A tryptophan lay on one of the strands of the site, in a surface it shared with other aromatic rings, aliphatic side chains and scattered charges. The target was N-acetylglutamate synthase from an unclassified Kitasatospora, or possibly one domain of it, and the binder was a 119-residue nanobody. Nothing was measured: all structures and effects on binding were computed.

Target sequence: MNPRHLDYDGRRFHAPDGDRRTVAVYHQQDDLVWGEITGGAIRRGWTAGTRQPDGTLAMGYTFVLTTGEVVCGHTRNTPSLTPDGRIRLQETWHRYGPHPTTGTSTIEEITP

Starting nanobody: QVKLQESGGGLVQPGESLTLSCAVSVRGLTFEAMGWYRQAPGKQREMVASISSGGSTSYLDSVKGRFTVSRDNTKNTVKLQMNSLKPEDTAIYYCNAILGVLSGEIDYWGQGTQVTVSS

Modelled complex:
């Protein structure tokens, strides 16, 4: 399986070590990747970006939290496959705003 | 807006106890971790105690056995029981809460409460 050419269309993701009620639904057309996020602390969220030639995703996101806070940032997502063939994304993210922070996180495709 | 409000600081004698409490202004969120940091004059801020949403705790070595962190997930409060206080525990103590979101975490901090242990 070549992660450089993964198809994200219709795939659903959560943070396996976080609040699993937060679900992202990804879509794809050619190298364009986008998604919608809802649940948990996120009232509504969106992400959009591109699959790079090396297979990483370069994504920007905006979340509106249930608290009313608006969170924006970007992430570089490096794909891999779990032993059972689900997509795992290692995220290196950068948040914008008055107190910008950076960090890492992991999201995984949800088992059907 | 999420706000963290500390209480319970003050001036005490060595060997005495204090309980710090921190309340979060919102309900309906589960913070992945809550805890306490401290900063003494001229020193860097250091983690004192942390507790996960599942109850897992971590402590600074110098406070183990004397300090106990606890949380109430229903009320979104975190407490620090500080026993056998020593002059070296003198510092501003800060409440911290970490909210996990997809693609990141958000740290929230209180304004701090002074704990002074007289020598």

The starting design bound in the model mainly through CDR3, with framework V2 resting on target T67 and CDR1 residue L29 on target A41. A script chose the substitutions. Each step was built on and compared with the reference, meaning the best design so far.

Step 1 was Y108F, which removed the hydroxyl from a CDR3 tyrosine hydrogen-bonded to target E69. Predicted affinity following the substitution turned out far lower. The variant could not be placed reliably on the target, so there were no new contacts to read. Since the ring remained, the hydroxyl and its bond to the carboxylate probably helped anchor the loop.

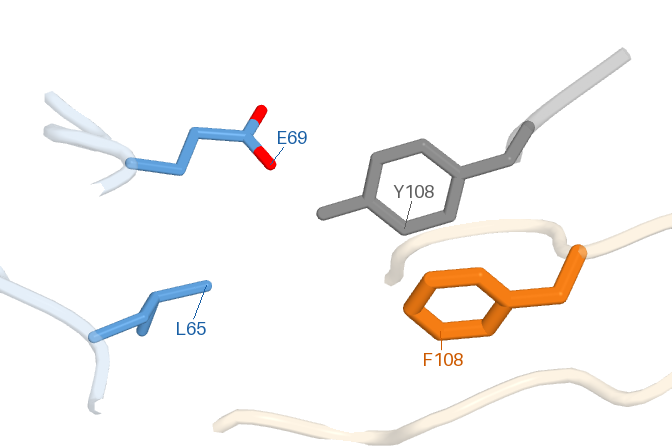
Y108F beside target L65 and E69, with the old side chain in gray, the new one in orange and target residues in blue. Throughout, dashed lines are the polar contacts of just the one model drawn; the discussion ignores those that don't recur across predictions.

Step 2 made I106D in CDR3, where the isoleucine only grazed target L65, E69, V71 and R95. Introducing it brought a steep decline in predicted binding. No dependable arrangement of the complex emerged. A carboxylate may have been poorly suited to a spot near hydrophobic side chains and the acidic target E69.

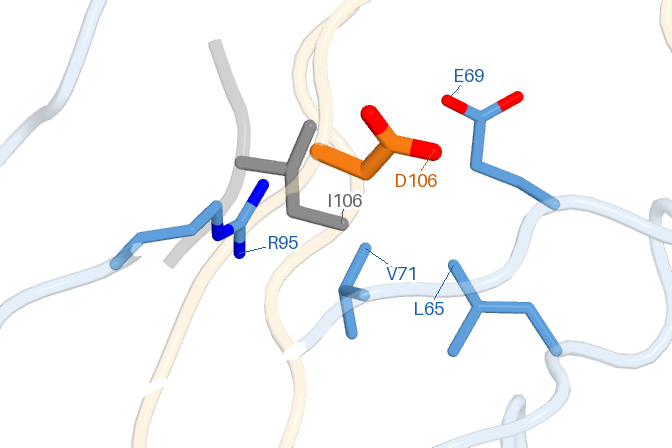
I106D with target L65, E69, V71 and R95.

Step 3 paired L102R with G104P, both in CDR3. The leucine had nestled against target H14, T22, I37 and I107, while the glycine brushed target W93 and S105. According to the prediction, the pair made the binder far worse at holding the target. Its placement became uncertain. A charge in a largely nonpolar pocket or a proline restricting the backbone could each have been responsible.

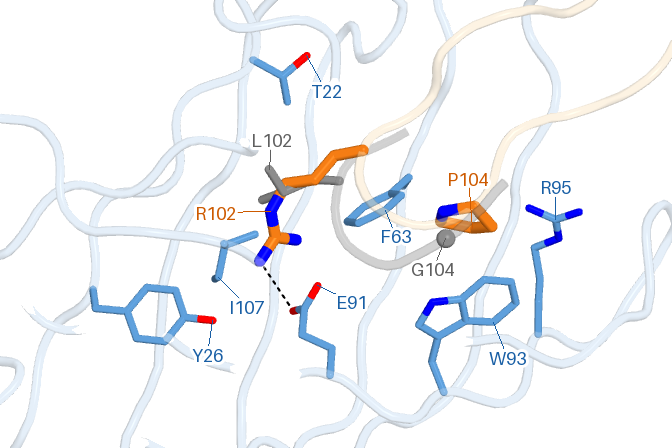
L102R and G104P among target T22, F63, E91, W93 and I107.

Step 4 combined G104Y, at the glycine near target W93 and S105, with Y108R, at the tyrosine bonded to target E69. With these swapped in, the nanobody ended up a much weaker binder in the model. It had no trustworthy pose. Losing the tyrosine at 108 might have been enough, as in step 1, so little could be concluded about a ring at 104.

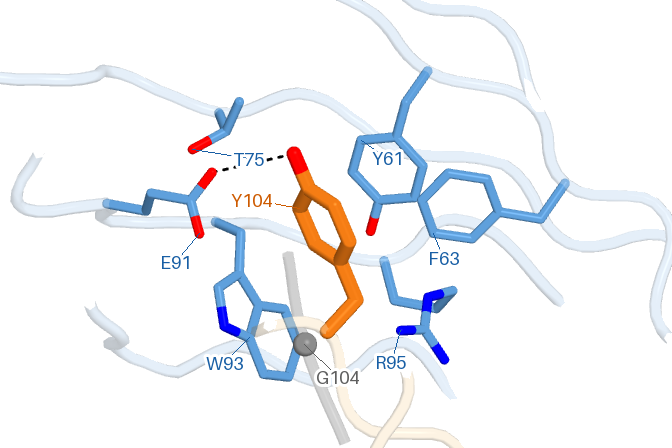
G104Y with target Y61, F63, W93 and R95.

Step 5 made V101Y and G104V. The CDR3 valine had leaned on target F63 and L65, and the glycine had only skimmed target W93 and S105. Computed affinity after the two substitutions came out far lower. The model settled on no clear binding mode. Tyrosine may have been too large for the valine's place, or a branched residue at 104 may have strained the loop.

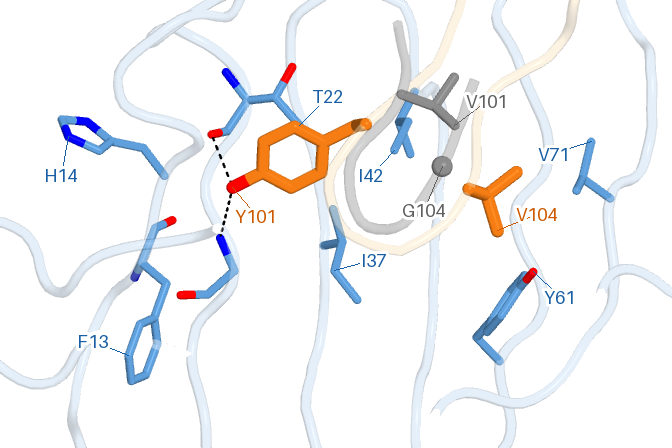
V101Y and G104V amid target F13, T22, I37, I42, Y61 and V71.

Step 6 shortened two side chains through L102V and I106V. The leucine had occupied the pocket by target I37 and I107, and the isoleucine had lain loosely near target L65 and V71. What came of them was a large drop in predicted binding. No contacts could be assigned with confidence. Valine plausibly reached too little of the pocket, although the effect of I106V could not be separated.

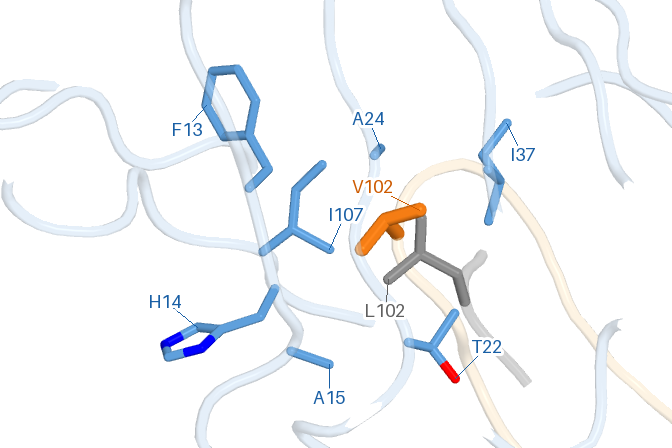
L102V with target H14, T22, I37 and I107.

Step 7 tried I106R alone, at the isoleucine in marginal contact with target L65, E69, V71 and R95. By the prediction, it left the binder worse at holding the target. The pose was again unresolved, though the penalty was smaller than with aspartate. Both charges had now fared poorly, which suggested that this position preferred a nonpolar side chain despite its faint contacts.

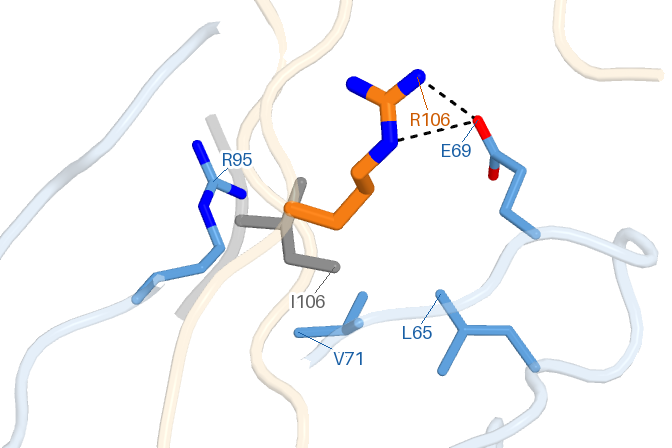
I106R near target L65, E69, V71 and R95.

Step 8 was L102Y, replacing the leucine that sat against target H14, T22, I37 and I107. With tyrosine swapped in, the design ended up a stronger predicted binder and became the reference. Y102 kept those neighbours, reached target F63 and formed a backbone-to-backbone hydrogen bond with target D19. Binder S103 gained a hydrogen bond to target S105 and lost its backbone bond to target Y61, while binder L29 came away from target A41. The larger ring probably filled the pocket more fully and seated the loop a little differently.

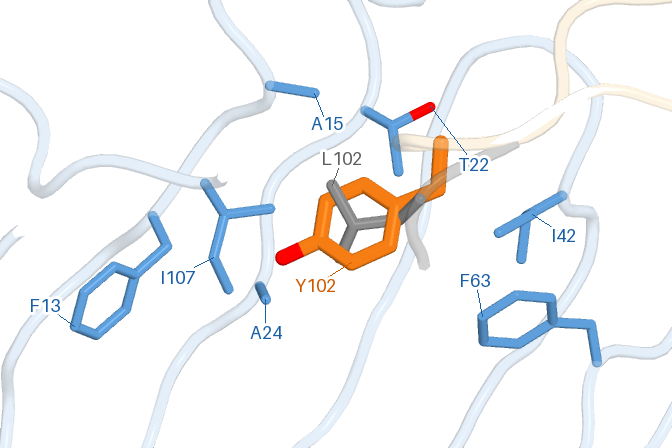
L102Y among target F13, T22, A24, I42, F63 and I107.

Step 9 replaced two CDR3 glycines through G100S and G104H. The first had been in slight contact with target D19 and A41, the second with target W93. Predicted affinity following the pair turned out higher, and both were carried forward with Y102 as the reference. S100 engaged no more than glycine had, whereas H104 lay against target Y61, F63 and W93 and hydrogen-bonded to target R95. A flat ring with polar nitrogens suited that mix of aromatic walls and arginine, making histidine the likelier contributor, though the step did not isolate it.

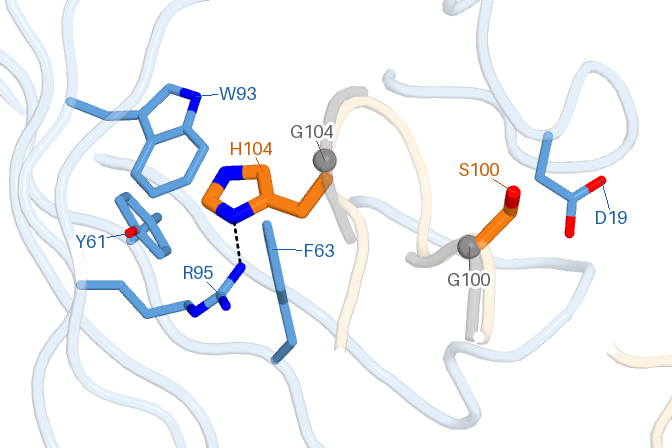
G104H and G100S with target D19, Y61, F63, W93 and R95.

Step 10 made L29M in CDR1 and S100T in CDR3. The leucine had hardly reached target T66 and T67, and the serine had just brushed target D19 and A41. Introducing them gave a decline in modelled binding. M29 now rested on target T67, and T100 on target G18 and D19. These added contacts did not explain the loss.

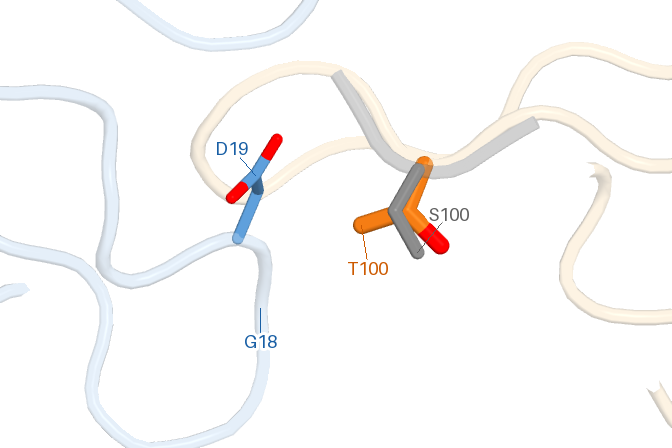
S100T beside target G18 and D19.

Step 11 made Y102S and Y108S. In the reference, Y102 contacted target H14, T22, A24, I37, I42, F63 and I107, while Y108 bonded to target E69 and lay against it and target H99. The prediction had the binder holding the target far less well. It could not be positioned reliably. Serine retained a hydroxyl but presumably lacked both the bulk for the pocket and the reach for the glutamate.

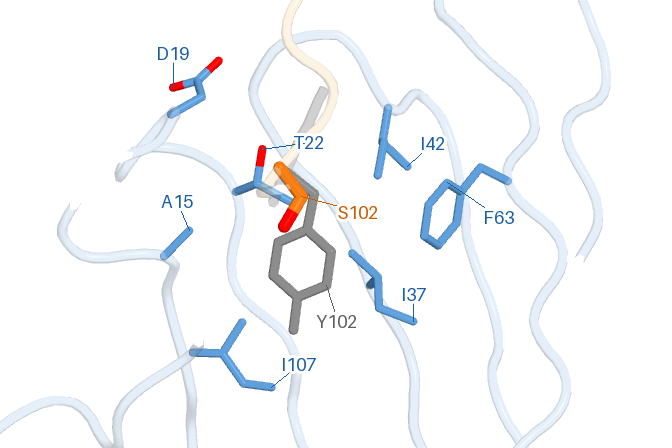
Y102S with target D19, T22, I37, I42, F63 and I107.

Step 12 tested Y102N alone, at the tyrosine that filled the pocket and shared a backbone bond with target D19. Once asparagine was in, the design ended up a far weaker binder by computation. N102 kept the backbone bond, but its packing was reduced to target T22. Binder H104 gained a hydrogen bond to target W93 while losing its contact with target F63 and its bond to target R95. The backbone bond apparently could not make up for a vacated pocket.

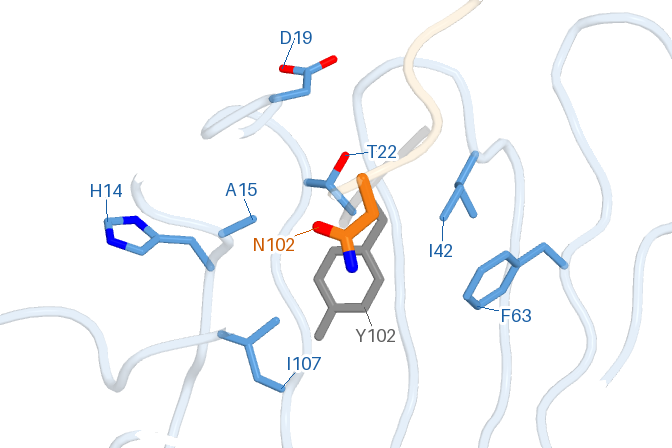
Y102N with target H14, D19, T22, F63 and I107.

Step 13 brought in L99E, at a CDR3 leucine resting on target A41, and Y102K, at the ring enclosed by target I37, F63, I107 and their neighbours. Expected affinity afterwards proved far lower. No credible pose was found. Both substitutions put charges against nonpolar surface, and the cost of shedding water at either could have accounted for the result.

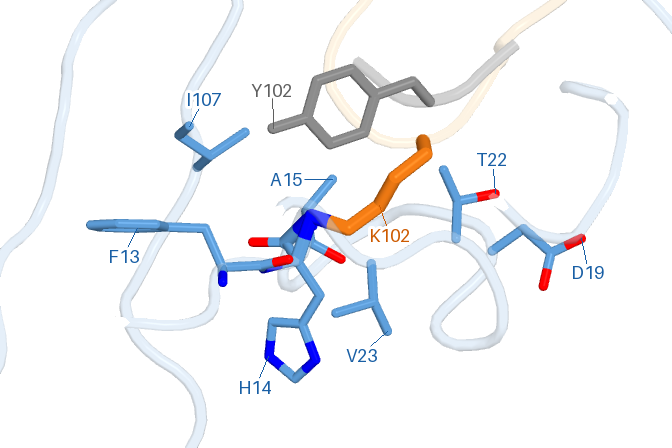
Y102K near target F13, H14, D19, T22 and I107.

Step 14 combined Y102V and H104M, removing the pocket tyrosine and the histidine that met target Y61, F63, W93 and R95. Putting them in produced a sharp fall in predicted binding. The complex was too uncertain to inspect. Hydrophobic character alone seemed insufficient, perhaps because valine was short and methionine offered neither a ring nor comparable hydrogen bonding.

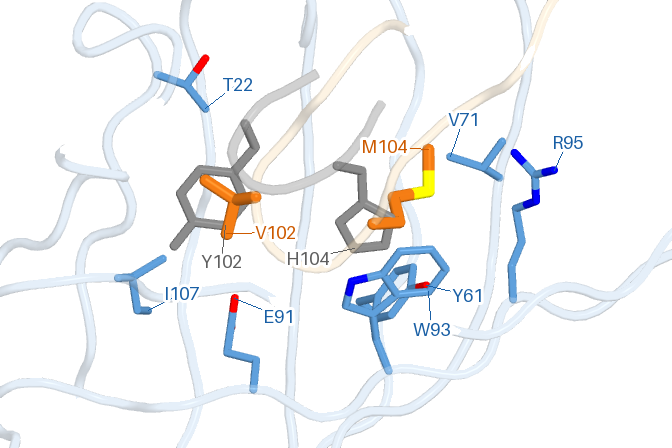
Y102V and H104M among target T22, Y61, W93, R95 and I107.

Step 15 made S103G and Y108I. The CDR3 serine had hydrogen-bonded to target E91 and S105, and the tyrosine had engaged target E69 and H99. According to the model, these made the binder much worse at holding on. The pose shifted, leaving G103 only lightly against target A15, W93, T104 and S105, and I108 just reaching target T67. Binder I106 settled on target V71 and binder W109 on target H99, but Y102 lost its bond to target D19, and binder H104 and E105 lost theirs to target R95. One or both of the replaced residues had probably kept the loop in register.

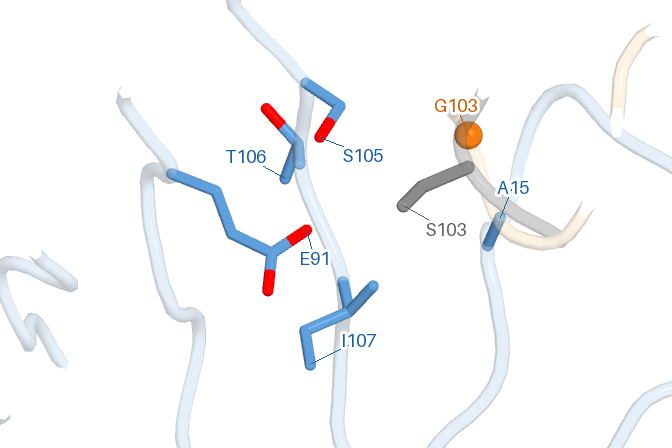
S103G with target A15, E91, S105, T106 and I107.

Step 16 made H104F and I106T, at the histidine bonded to target R95 amid the aromatic patch and the isoleucine that now leaned on target H99. The swap left a much weaker predicted binder. F104 lay against target F63 and R95, without the hydrogen bond or the packing with target Y61 and W93, and T106 merely grazed target R95. Binder V101 picked up target A41, but S103 lost its bond to target S105, binder E105 its backbone bond to target R95, and Y108 its contact with target H99. The missing ring nitrogens, the smaller and more polar residue at 106, or both may have loosened this network.

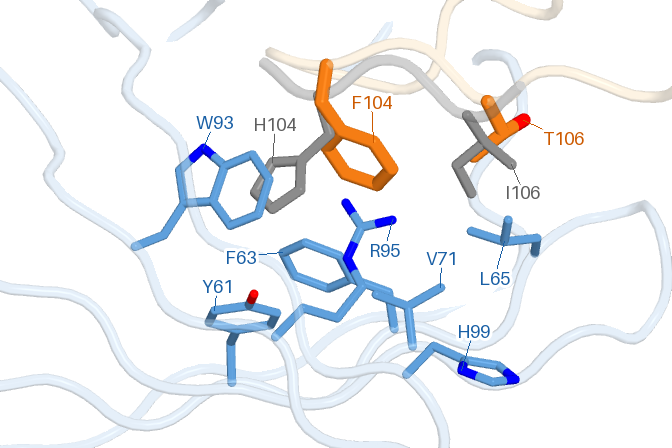
H104F and I106T with target Y61, F63, W93, R95 and H99.

Step 17 applied Y102L and H104G, returning the pocket tyrosine and the histidine beside target W93 and R95 to their starting identities while keeping S100. Predicted affinity following these turned out far lower. L102 contacted only target H14, T22, I37 and I107, and G104 scarcely met target W93, R95 and S105. Binder L29 regained target A41, and S100 bonded to the backbone of target D19. The serine evidently could not stand in for the two rings.

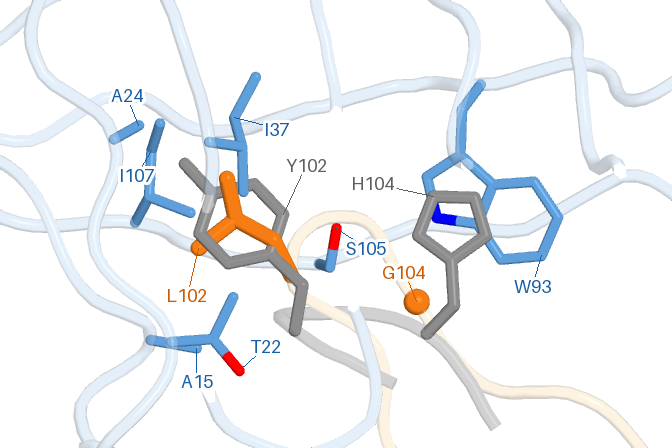
Y102L and H104G with target T22, I37, W93, S105 and I107.

The best design overall was the reference from step 9, carrying G100S, L102Y and G104H. It was predicted to bind far better than the starting nanobody, and its interface was modelled with confidence.

Final sequence: QVKLQESGGGLVQPGESLTLSCAVSVRGLTFEAMGWYRQAPGKQREMVASISSGGSTSYLDSVKGRFTVSRDNTKNTVKLQMNSLKPEDTAIYYCNAILSVYSHEIDYWGQGTQVTVSS

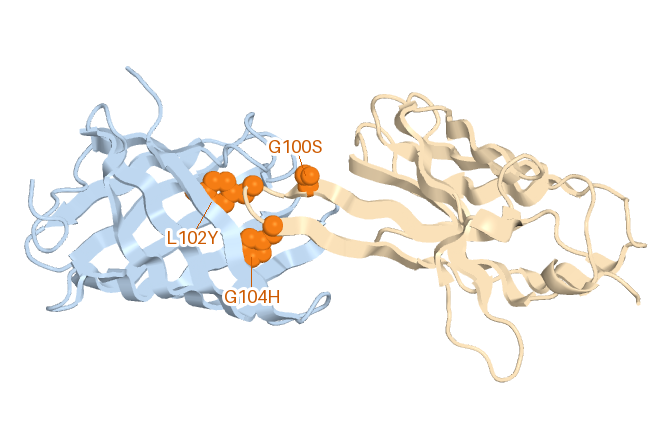
The final complex, with the target in pale blue, the binder in pale orange and the side chains changed by G100S, L102Y and G104H as orange spheres.

The predictions favored a binder whose CDR3 carried the interface. Position 102 did best with a large aromatic side chain in the pocket lined by target I37, I42, F63 and I107: tyrosine surpassed leucine, and asparagine fell far short. At 104 they favored histidine, lying against target Y61, F63 and W93 and bonding to target R95, although it was only ever changed alongside another residue. Position 108 called for a tyrosine with its hydroxyl on target E69.

Around these, the favored design kept a serine at 103 bonded to target E91 and S105, a backbone bond from binder E105 to target R95, and aliphatic side chains at 99, 101 and 106. The predictions argued against either charge at 106 and, on the weaker evidence of paired substitutions, against charges, valine or serine at 102. Extra contact through positions 29 and 100 was no guarantee of better predicted binding.